# Side-chain swaps in a minibinder against a cohesin domain-containing protein

The target was a cohesin domain-containing protein from a Marinimicrobia bacterium, possibly a single domain of it: MKMIRYVPLFLIILFSCSEDLPEDVNNNPLDPNQATENNFSTPALVFYPHEISPLPGSDFTVQVFAMEVDSNAGAHMQIQYDHAKMHVVGFAQGAFYSDASDMLFYFEDDSAAGVIDIYTGYLGVDSSYVSGTGELASITFNARVDWDTVISFTENCRLAGPQNEDIEILGFGECAVYAQ

The starting design was a 64-residue minibinder: GEKLVTRTIKITYLDKNGEEQEVILVIERIMPLDLPYKGDKVGVTISGRPVLDVEKVVSVEELN

Predicted starting complex, target first:
């Protein structure tokens, strides 16, 4: 009697996006073992770095990460900033969905309200998804004056799976900005 | 789960010279795109290629 074993082929290579995660010697918000110090649960949306000290008048870049997400195919990030203290210079697509043959990266900046909307994810009819931690986007701001403020997510953020099902977001990081 | 939908979107925008221009995008996607847009700066990249990067959107209209 021959025993037939099926070895399920998991696309473990889905974690290849996480191979390029930033390494930081200080309180790294992308390290789940440090989540207790950051007081949030995963899956989460976080900024990297979680704090930054730009010179007034200079450009600075903040990365947006999905953290410990399961079976994710799309994201909507709504991000709030103080438009009196900084303005958006530009956006760049992150690598989280980079294994896709077809993907969307859409951004919108409402500078009068200080609100950013980013939509990104797989396009097409397949059931592609990614799991793990990875960069969804980066945002470059220009610091206007010397001040302290915070860049944050709103409650309108959404993560979706490959069937457009909701993925509950259990944590939101912030980016503290000390422009001095 | 919701079926993946194809959307045809007309975006009217101001170019760098302040003139109205139109682009028509056909997007297959998993996640709904909220309309209308209200932002100053809007950009769209499909499969790593920028297809729109403008400072002012005038209107966004879904076509059937």
């Amino acid at each position: 009697m021959k025993m037939i074993r099926y070895v399920p082929l998991f696309l473990i290579i889905l974690f290849s996006c996480s191979e390029d995660l930033p390494e930081d010697v200080n309180n790294n918000p992308l390290d789940p073992n440090q989540a207790t110090e950051n007081n949030f649960s995963t899956p989460a949306l976080v900024f990297y770095p979680h704090e930054i000290s730009p010179l007034p008048g200079s450009d600075f870049t903040v990365q947006v990460f999905a953290m410990e997400v399961d079976s994710n195919a799309g994201a909507h990030m709504q991000i709030q900033y103080d438009h009196a203290k900084m303005h958006v210079v530009g956006f760049a697509q992150g690598a989280f969905y980079s294994d896709a043959s077809d993907m969307l990266f859409y951004f919108e900046d409402d500078s009068a309200a200080g609100v950013i909307d980013i939509y990104t994810g797989y396009l097409g009819v397949d059931s592609s998804y990614v799991s793990g931690t990875g960069e969804l986007a980066s945002i470059t701001f220009n610091a206007r004056v010397d001040w302290d403020t915070v860049i944050s997510f709103t409650e309108n953020c959404r993560l979706a799976g490959p069937q457009n099902e909701d993925i509950e977001i259990l944590g939101f990081g912030e980016c503290a900005v000390y422009a001095q | 789960g919701e079926k993946l939908v194809t959307r045809t979107i007309k975006i009217t925008y101001l170019d760098k010279n302040g003139e109205e221009q139109e682009v028509i995008l056909v997007i297959e996607r998993i996640m709904p795109l909220d309309l209308p847009y209200k932002g100053d700066k809007v950009g769209v990249t499909i499969s790593g290629r920028p297809v729109l990067d403008v400072e002012k959107v005038v209107s966004v209209e879904e076509l059937n």

The target site centred on the strand running from Met103 to Asp110, which carries the hydrophobic side chains of Leu104, Phe105, Tyr106 and Phe107 followed by the acidic Glu108, Asp109 and Asp110. It also took in strands containing Gly74, Val89 and Tyr119, and the loops from Leu123 to Val125 and from Gly161 to Asn164.

All structures and binding effects described here were computed, and none was observed experimentally. Each variant was built on, and compared with, the best design so far, called the incumbent. This was initially the starting design, which could not be placed reliably on the target.

## G43F

The G43F swap weakened predicted affinity. It put a large aromatic ring in the binder's third strand, where glycine had offered no side chain. Neither design had a dependable pose, so steric crowding was only a possible explanation.

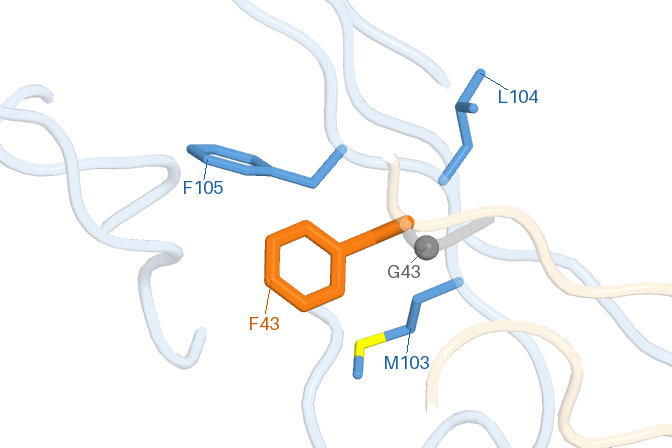
G43F near target Met103, Leu104 and Phe105, with the old binder laid onto the new pose; in close-ups the old side chain is gray, the new one orange and target residues blue. Throughout, dashed lines are the polar contacts of just the one model drawn; a bond that most other predictions lack is treated as absent in the text.

## V42S

With V42S applied, modelled binding was reduced. Valine is hydrophobic and favors strand geometry, whereas serine is smaller and polar. Either difference might have mattered in the binder's third strand, but the placement remained too uncertain to tell.

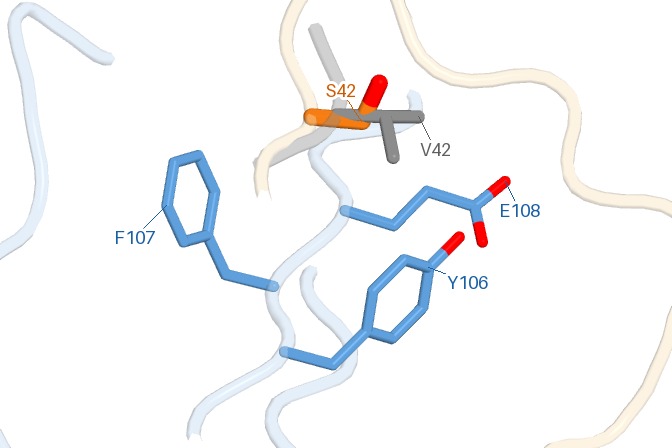
V42S with target Tyr106, Phe107 and Glu108.

## D40L

Benchmarked against the incumbent, the D40L variant ranked lower for predicted binding. No contacts could be trusted before or after. Trading this third-strand carboxylate for a hydrophobic group suggested that removing the negative charge was not sufficient in itself.

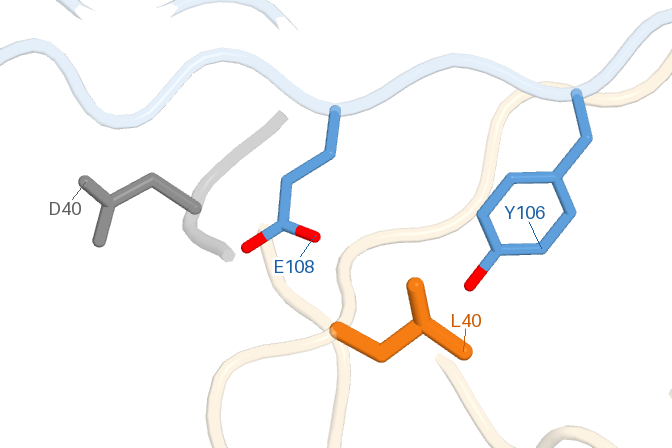
D40L near target Tyr106 and Glu108, with the old binder superposed on the new pose.

## E28I

The model suggested that E28I left affinity about where it was. The binder's loop residue Glu28 had no assignable partner, whereas Ile28 rested against target Leu123. This pairing of aliphatic side chains was chemically reasonable, but it did not displace the incumbent.

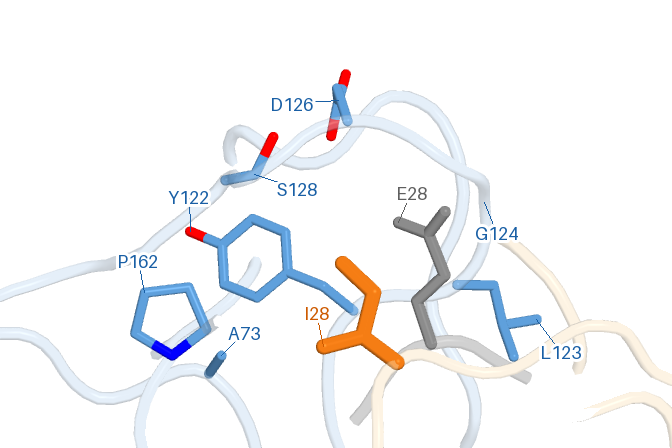
E28I near target Tyr122, Leu123, Gly124 and Pro162, with the old binder overlaid on the new pose.

## E28R

The computed affinity of the E28R variant came out roughly even with the incumbent's. Reversing the charge left the pose unresolved. Together with the isoleucine result, this implied that the starting design depended little on the chemistry at position 28.

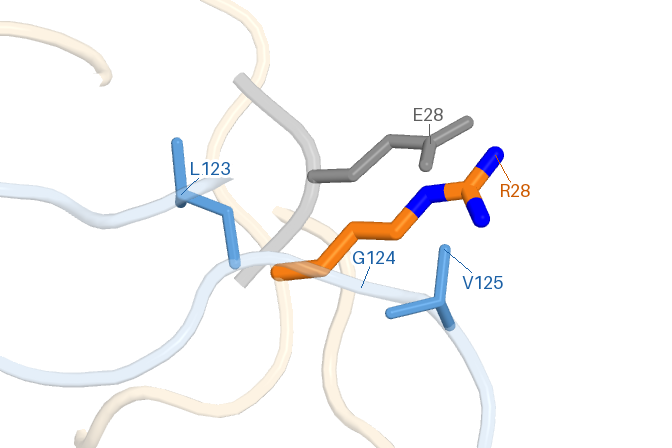
E28R with target Leu123, Gly124 and Val125.

## Y37R+S47D

The Y37R+S47D pair lowered predicted affinity. Both swaps introduced charge into binder loops, one replacing an aromatic ring and the other a small hydroxyl-bearing side chain. With no reliable complex, the loss could not be traced to either.

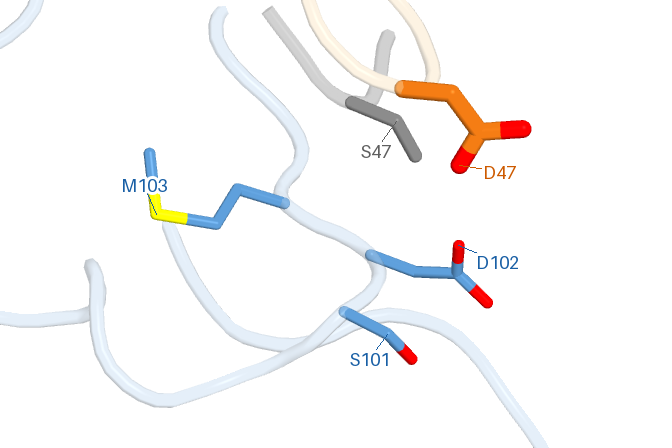
S47D with target Ser101, Asp102 and Met103.

## I30F+D53W

With I30F+D53W in place, binding was expected to be weaker. The variant added aromatic bulk at loop position 30 and in the binder's fourth strand, where it also removed a charge. It found no well-defined position on the target, leaving the decline unexplained.

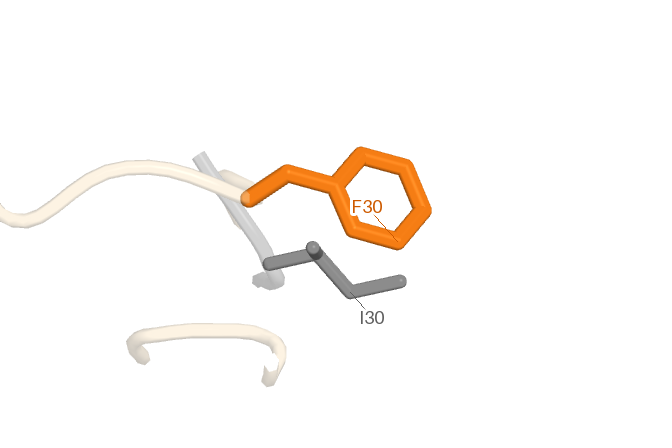
I30F, with the old binder laid onto the new pose and no target residue close enough to be drawn.

## S47A

The S47A variant ranked about level with the incumbent for predicted binding. Alanine kept this loop residue small while removing its hydroxyl, and the pose stayed uncertain. The hydroxyl therefore seemed dispensable in the starting design.

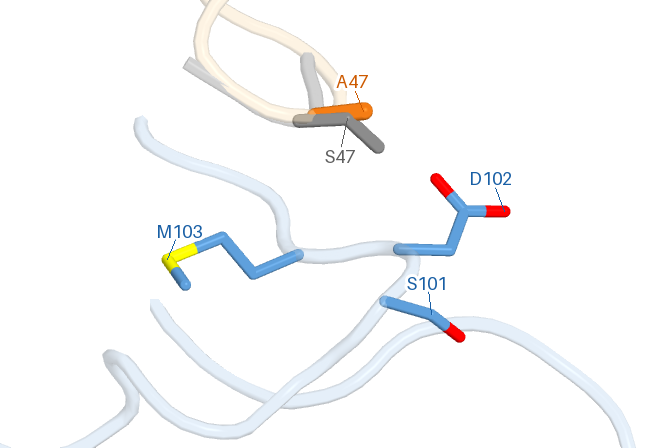
S47A with target Ser101, Asp102 and Met103.

## E28Y+G39N

The model indicated that E28Y+G39N left affinity lower than before. One binder loop gained an aromatic ring, while the glycine just ahead of the third strand gained an amide side chain. There were no credible contacts to compare, and this variant alone could not separate the swaps.

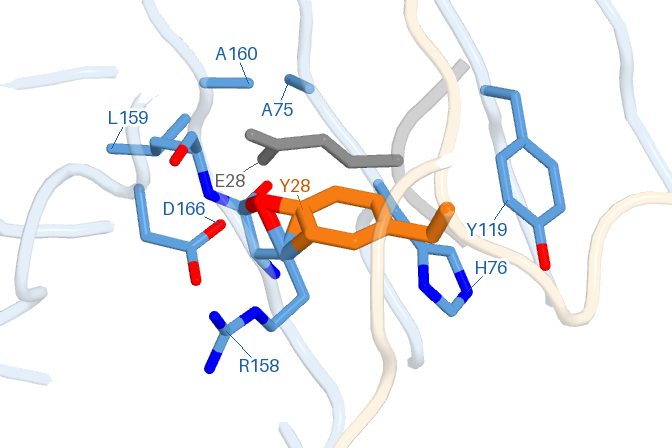
E28Y near target Ala75, His76, Tyr119 and Arg158, with the old binder superposed on the new pose.

## G43K+V44Y

Set against the incumbent, the G43K+V44Y variant came out behind in computed affinity. It enlarged adjacent residues of the third strand without settling the pose. The result resembled that of G43F and was consistent with limited room at position 43, although Tyr44 might equally have been responsible.

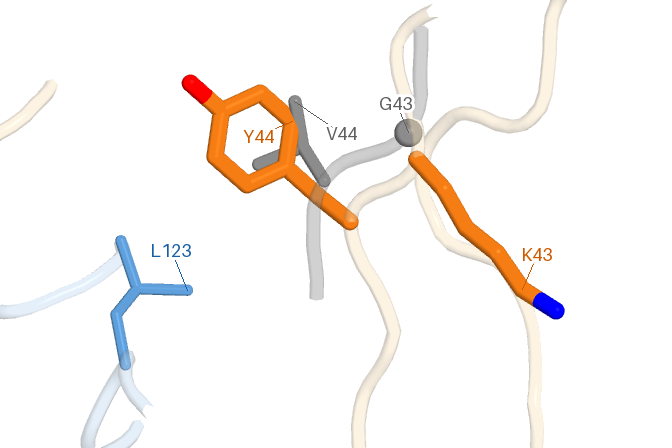
G43K+V44Y near target Leu123, with the old binder overlaid on the new pose.

## E2D+I30V

The E2D+I30V pair left predicted affinity essentially as it was. Each swap shortened a binder loop side chain by one carbon while preserving its acidic or hydrophobic character. These conservative changes appeared tolerated, but the binder's placement was still ambiguous.

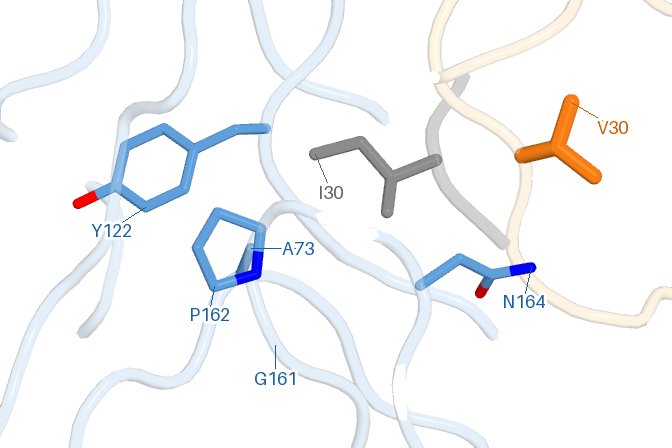
I30V with target Ala73, Tyr122, Pro162 and Asn164.

## E2F+L4M

With E2F+L4M applied, modelled binding was roughly maintained. In the binder's N-terminal loop, where no partners had been assignable, Phe2 now lay against target Gln163 and Met4 against Val125. As with E28I, new contacts with the target's loops were not enough to replace the incumbent.

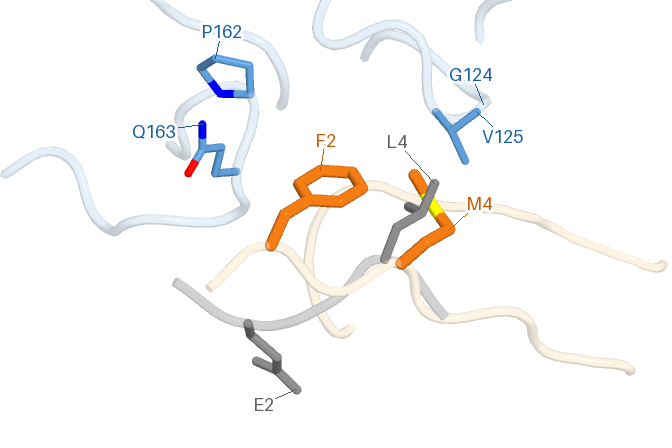
E2F+L4M near target Gly124, Val125, Pro162 and Gln163, with the old binder laid onto the new pose.

## E28Y

On its own, E28Y ranked about equally with the incumbent for predicted binding, again without a trustworthy pose. Position 28 had now tolerated aliphatic, basic and aromatic replacements. The earlier loss with E28Y+G39N therefore pointed to Asn39, acting alone or in combination with the tyrosine.

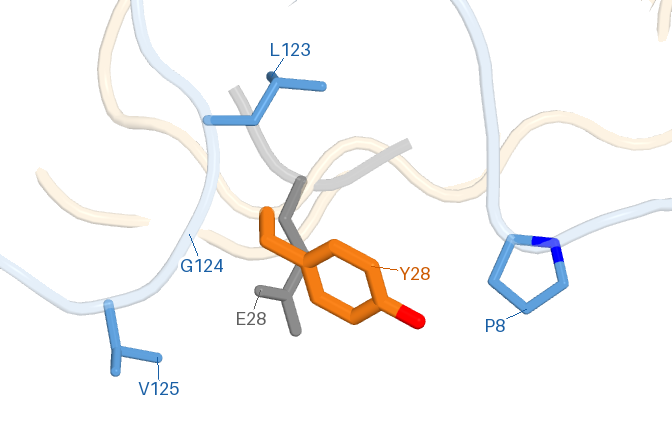
E28Y with target Pro8, Leu123, Gly124 and Val125.

## D40N

The model suggested that D40N left affinity higher than before, and this variant became the incumbent. Whereas Asp40 had no dependable placement, Asn40 sat at the start of the binder's third strand against target Asp109 and Asp110.

An aspartate would probably be repelled by these acidic neighbours. Asparagine keeps nearly the same shape, loses the charge and can donate hydrogen bonds. Since leucine had also removed the charge yet fared worse, the position appeared to need a side chain that was both neutral and polar.

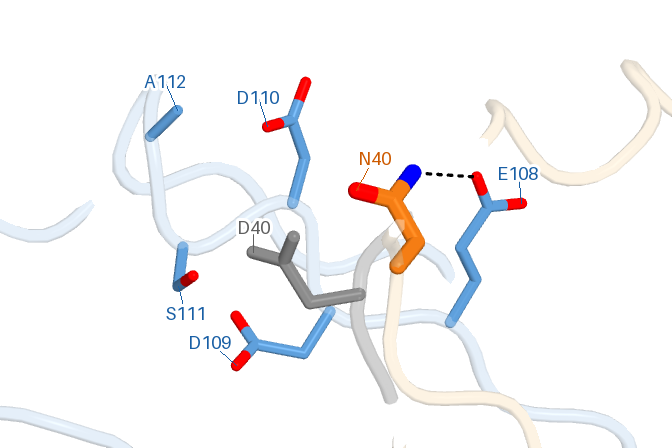
D40N with target Glu108, Asp109, Asp110 and Ser111.

## G39P+K41R

The predicted affinity of the G39P+K41R variant came out far ahead of the incumbent's, and both swaps were carried forward alongside Asn40. The binder's Gly39 had made no persistent contact, whereas Pro39 nestled against target Glu108. In the third strand, Lys41 had already lain against target Phe107 and shared a main-chain hydrogen bond with Asp109. Arg41 kept these interactions and added a hydrogen bond to the backbone of target Val89.

Elsewhere, binder Ile27, Met31 and Tyr37 gained contacts with target Leu104, Leu159 and Ala113, respectively, while binder Ser47 lost a hydrogen bond to the Met103 backbone.

Proline may have stiffened the approach to the strand in a way that neither glycine nor asparagine could, and arginine's longer reach plausibly tied the binder to another target strand. Neither swap was tested alone, so the gain belonged to the pair.

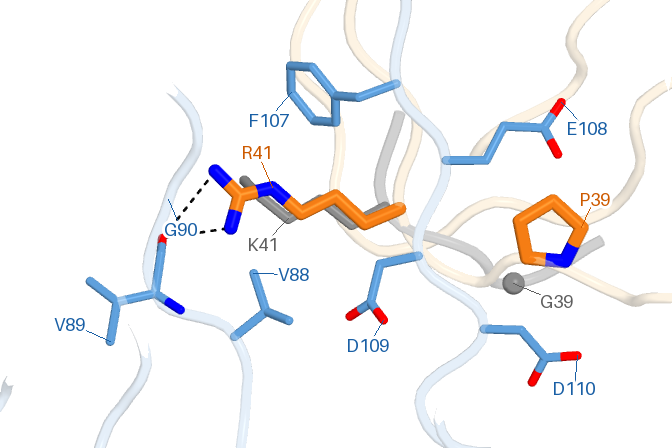
G39P+K41R with target Val89, Phe107, Glu108 and Asp109.

## E28D+R29Y

The E28D+R29Y pair improved predicted affinity and was retained in the new incumbent. The binder's Glu28 had only grazed target Leu123 and Gly124, whereas Asp28 formed a main-chain hydrogen bond with Gly124. Next to it in the loop, Arg29 had rested on Gly124 and hydrogen-bonded to the backbones of target Asp126 and Pro162. Tyr29 instead settled among target Gly74, Leu104, Tyr119, Thr120, Gly121 and Leu123, with hydrogen bonds to the backbones of Ala75 and Thr120.

The surroundings shifted too. Binder Leu25 and Leu35 gained contacts with target Tyr106 and Glu108, respectively, and the backbone of binder Ile30 bonded to target Asn164. Binder Leu4 lost contact with Asn164, Ile30 parted from Leu104, and Ser47 gave up a hydrogen bond to the Ser101 backbone.

Tyrosine appeared suited to this recess because its ring could cover nonpolar surface while its hydroxyl met backbone groups. The loop's new hydrogen bond at position 28 might also have contributed, however, and the swaps were never separated.

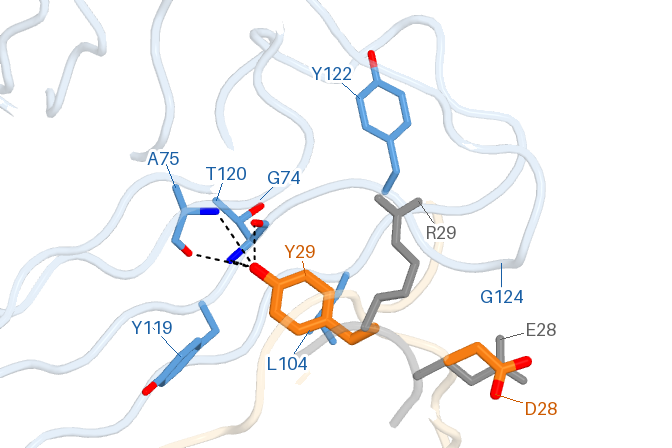
E28D+R29Y with target Gly74, Ala75, Leu104, Tyr119, Thr120 and Gly124.

## The final design

The best design overall carried E28D+R29Y+G39P+D40N+K41R: GEKLVTRTIKITYLDKNGEEQEVILVIDYIMPLDLPYKPNRVGVTISGRPVLDVEKVVSVEELN

It ranked far above the starting design for predicted binding, and its interface was modelled with confidence.

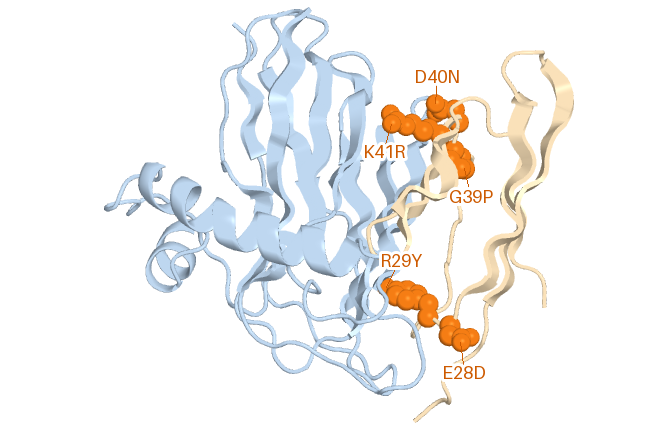
The whole final complex, with the target in pale blue, the binder in pale orange and the side chains that differ from the start as orange spheres.

## What the target wants from a binder

The predictions favored a binder strand paired along the target's Met103 to Asp109 segment. In the final model, main-chain hydrogen bonds joined binder Asn40 and Arg41 to Asp109, Gly43 to Phe107, Thr45 to Phe105 and Ser47 to Met103. Binder Val42 and Val44 supplied hydrophobic contact with target Tyr106. At the acidic end, the preferred residue at position 40 was a neutral amide, which also hydrogen-bonded to target Ser111, flanked by a rigid proline at 39 and a long-reaching arginine at 41.

The models also favored broad nonpolar coverage beside that strand. Binder Tyr29 supplied a ring and a hydroxyl to the recess near target Ala75 and Thr120, Ile27 covered Leu104 and Leu123, and Leu25, Met31, Leu33 and Leu35 gathered around Tyr106 and Tyr119. Position 28 hydrogen-bonded through its backbone and had seemed permissive in the starting design.

The predictions disfavored aspartate or leucine at binder position 40, serine at 42, bulk at 43 and probably asparagine at 39. Y37R+S47D and I30F+D53W were unfavorable as pairs, while isolated hydrophobic contacts with the target's loops brought no clear benefit. These cautions came from comparisons with a design that lacked a reliable pose, so their structural explanations remained tentative.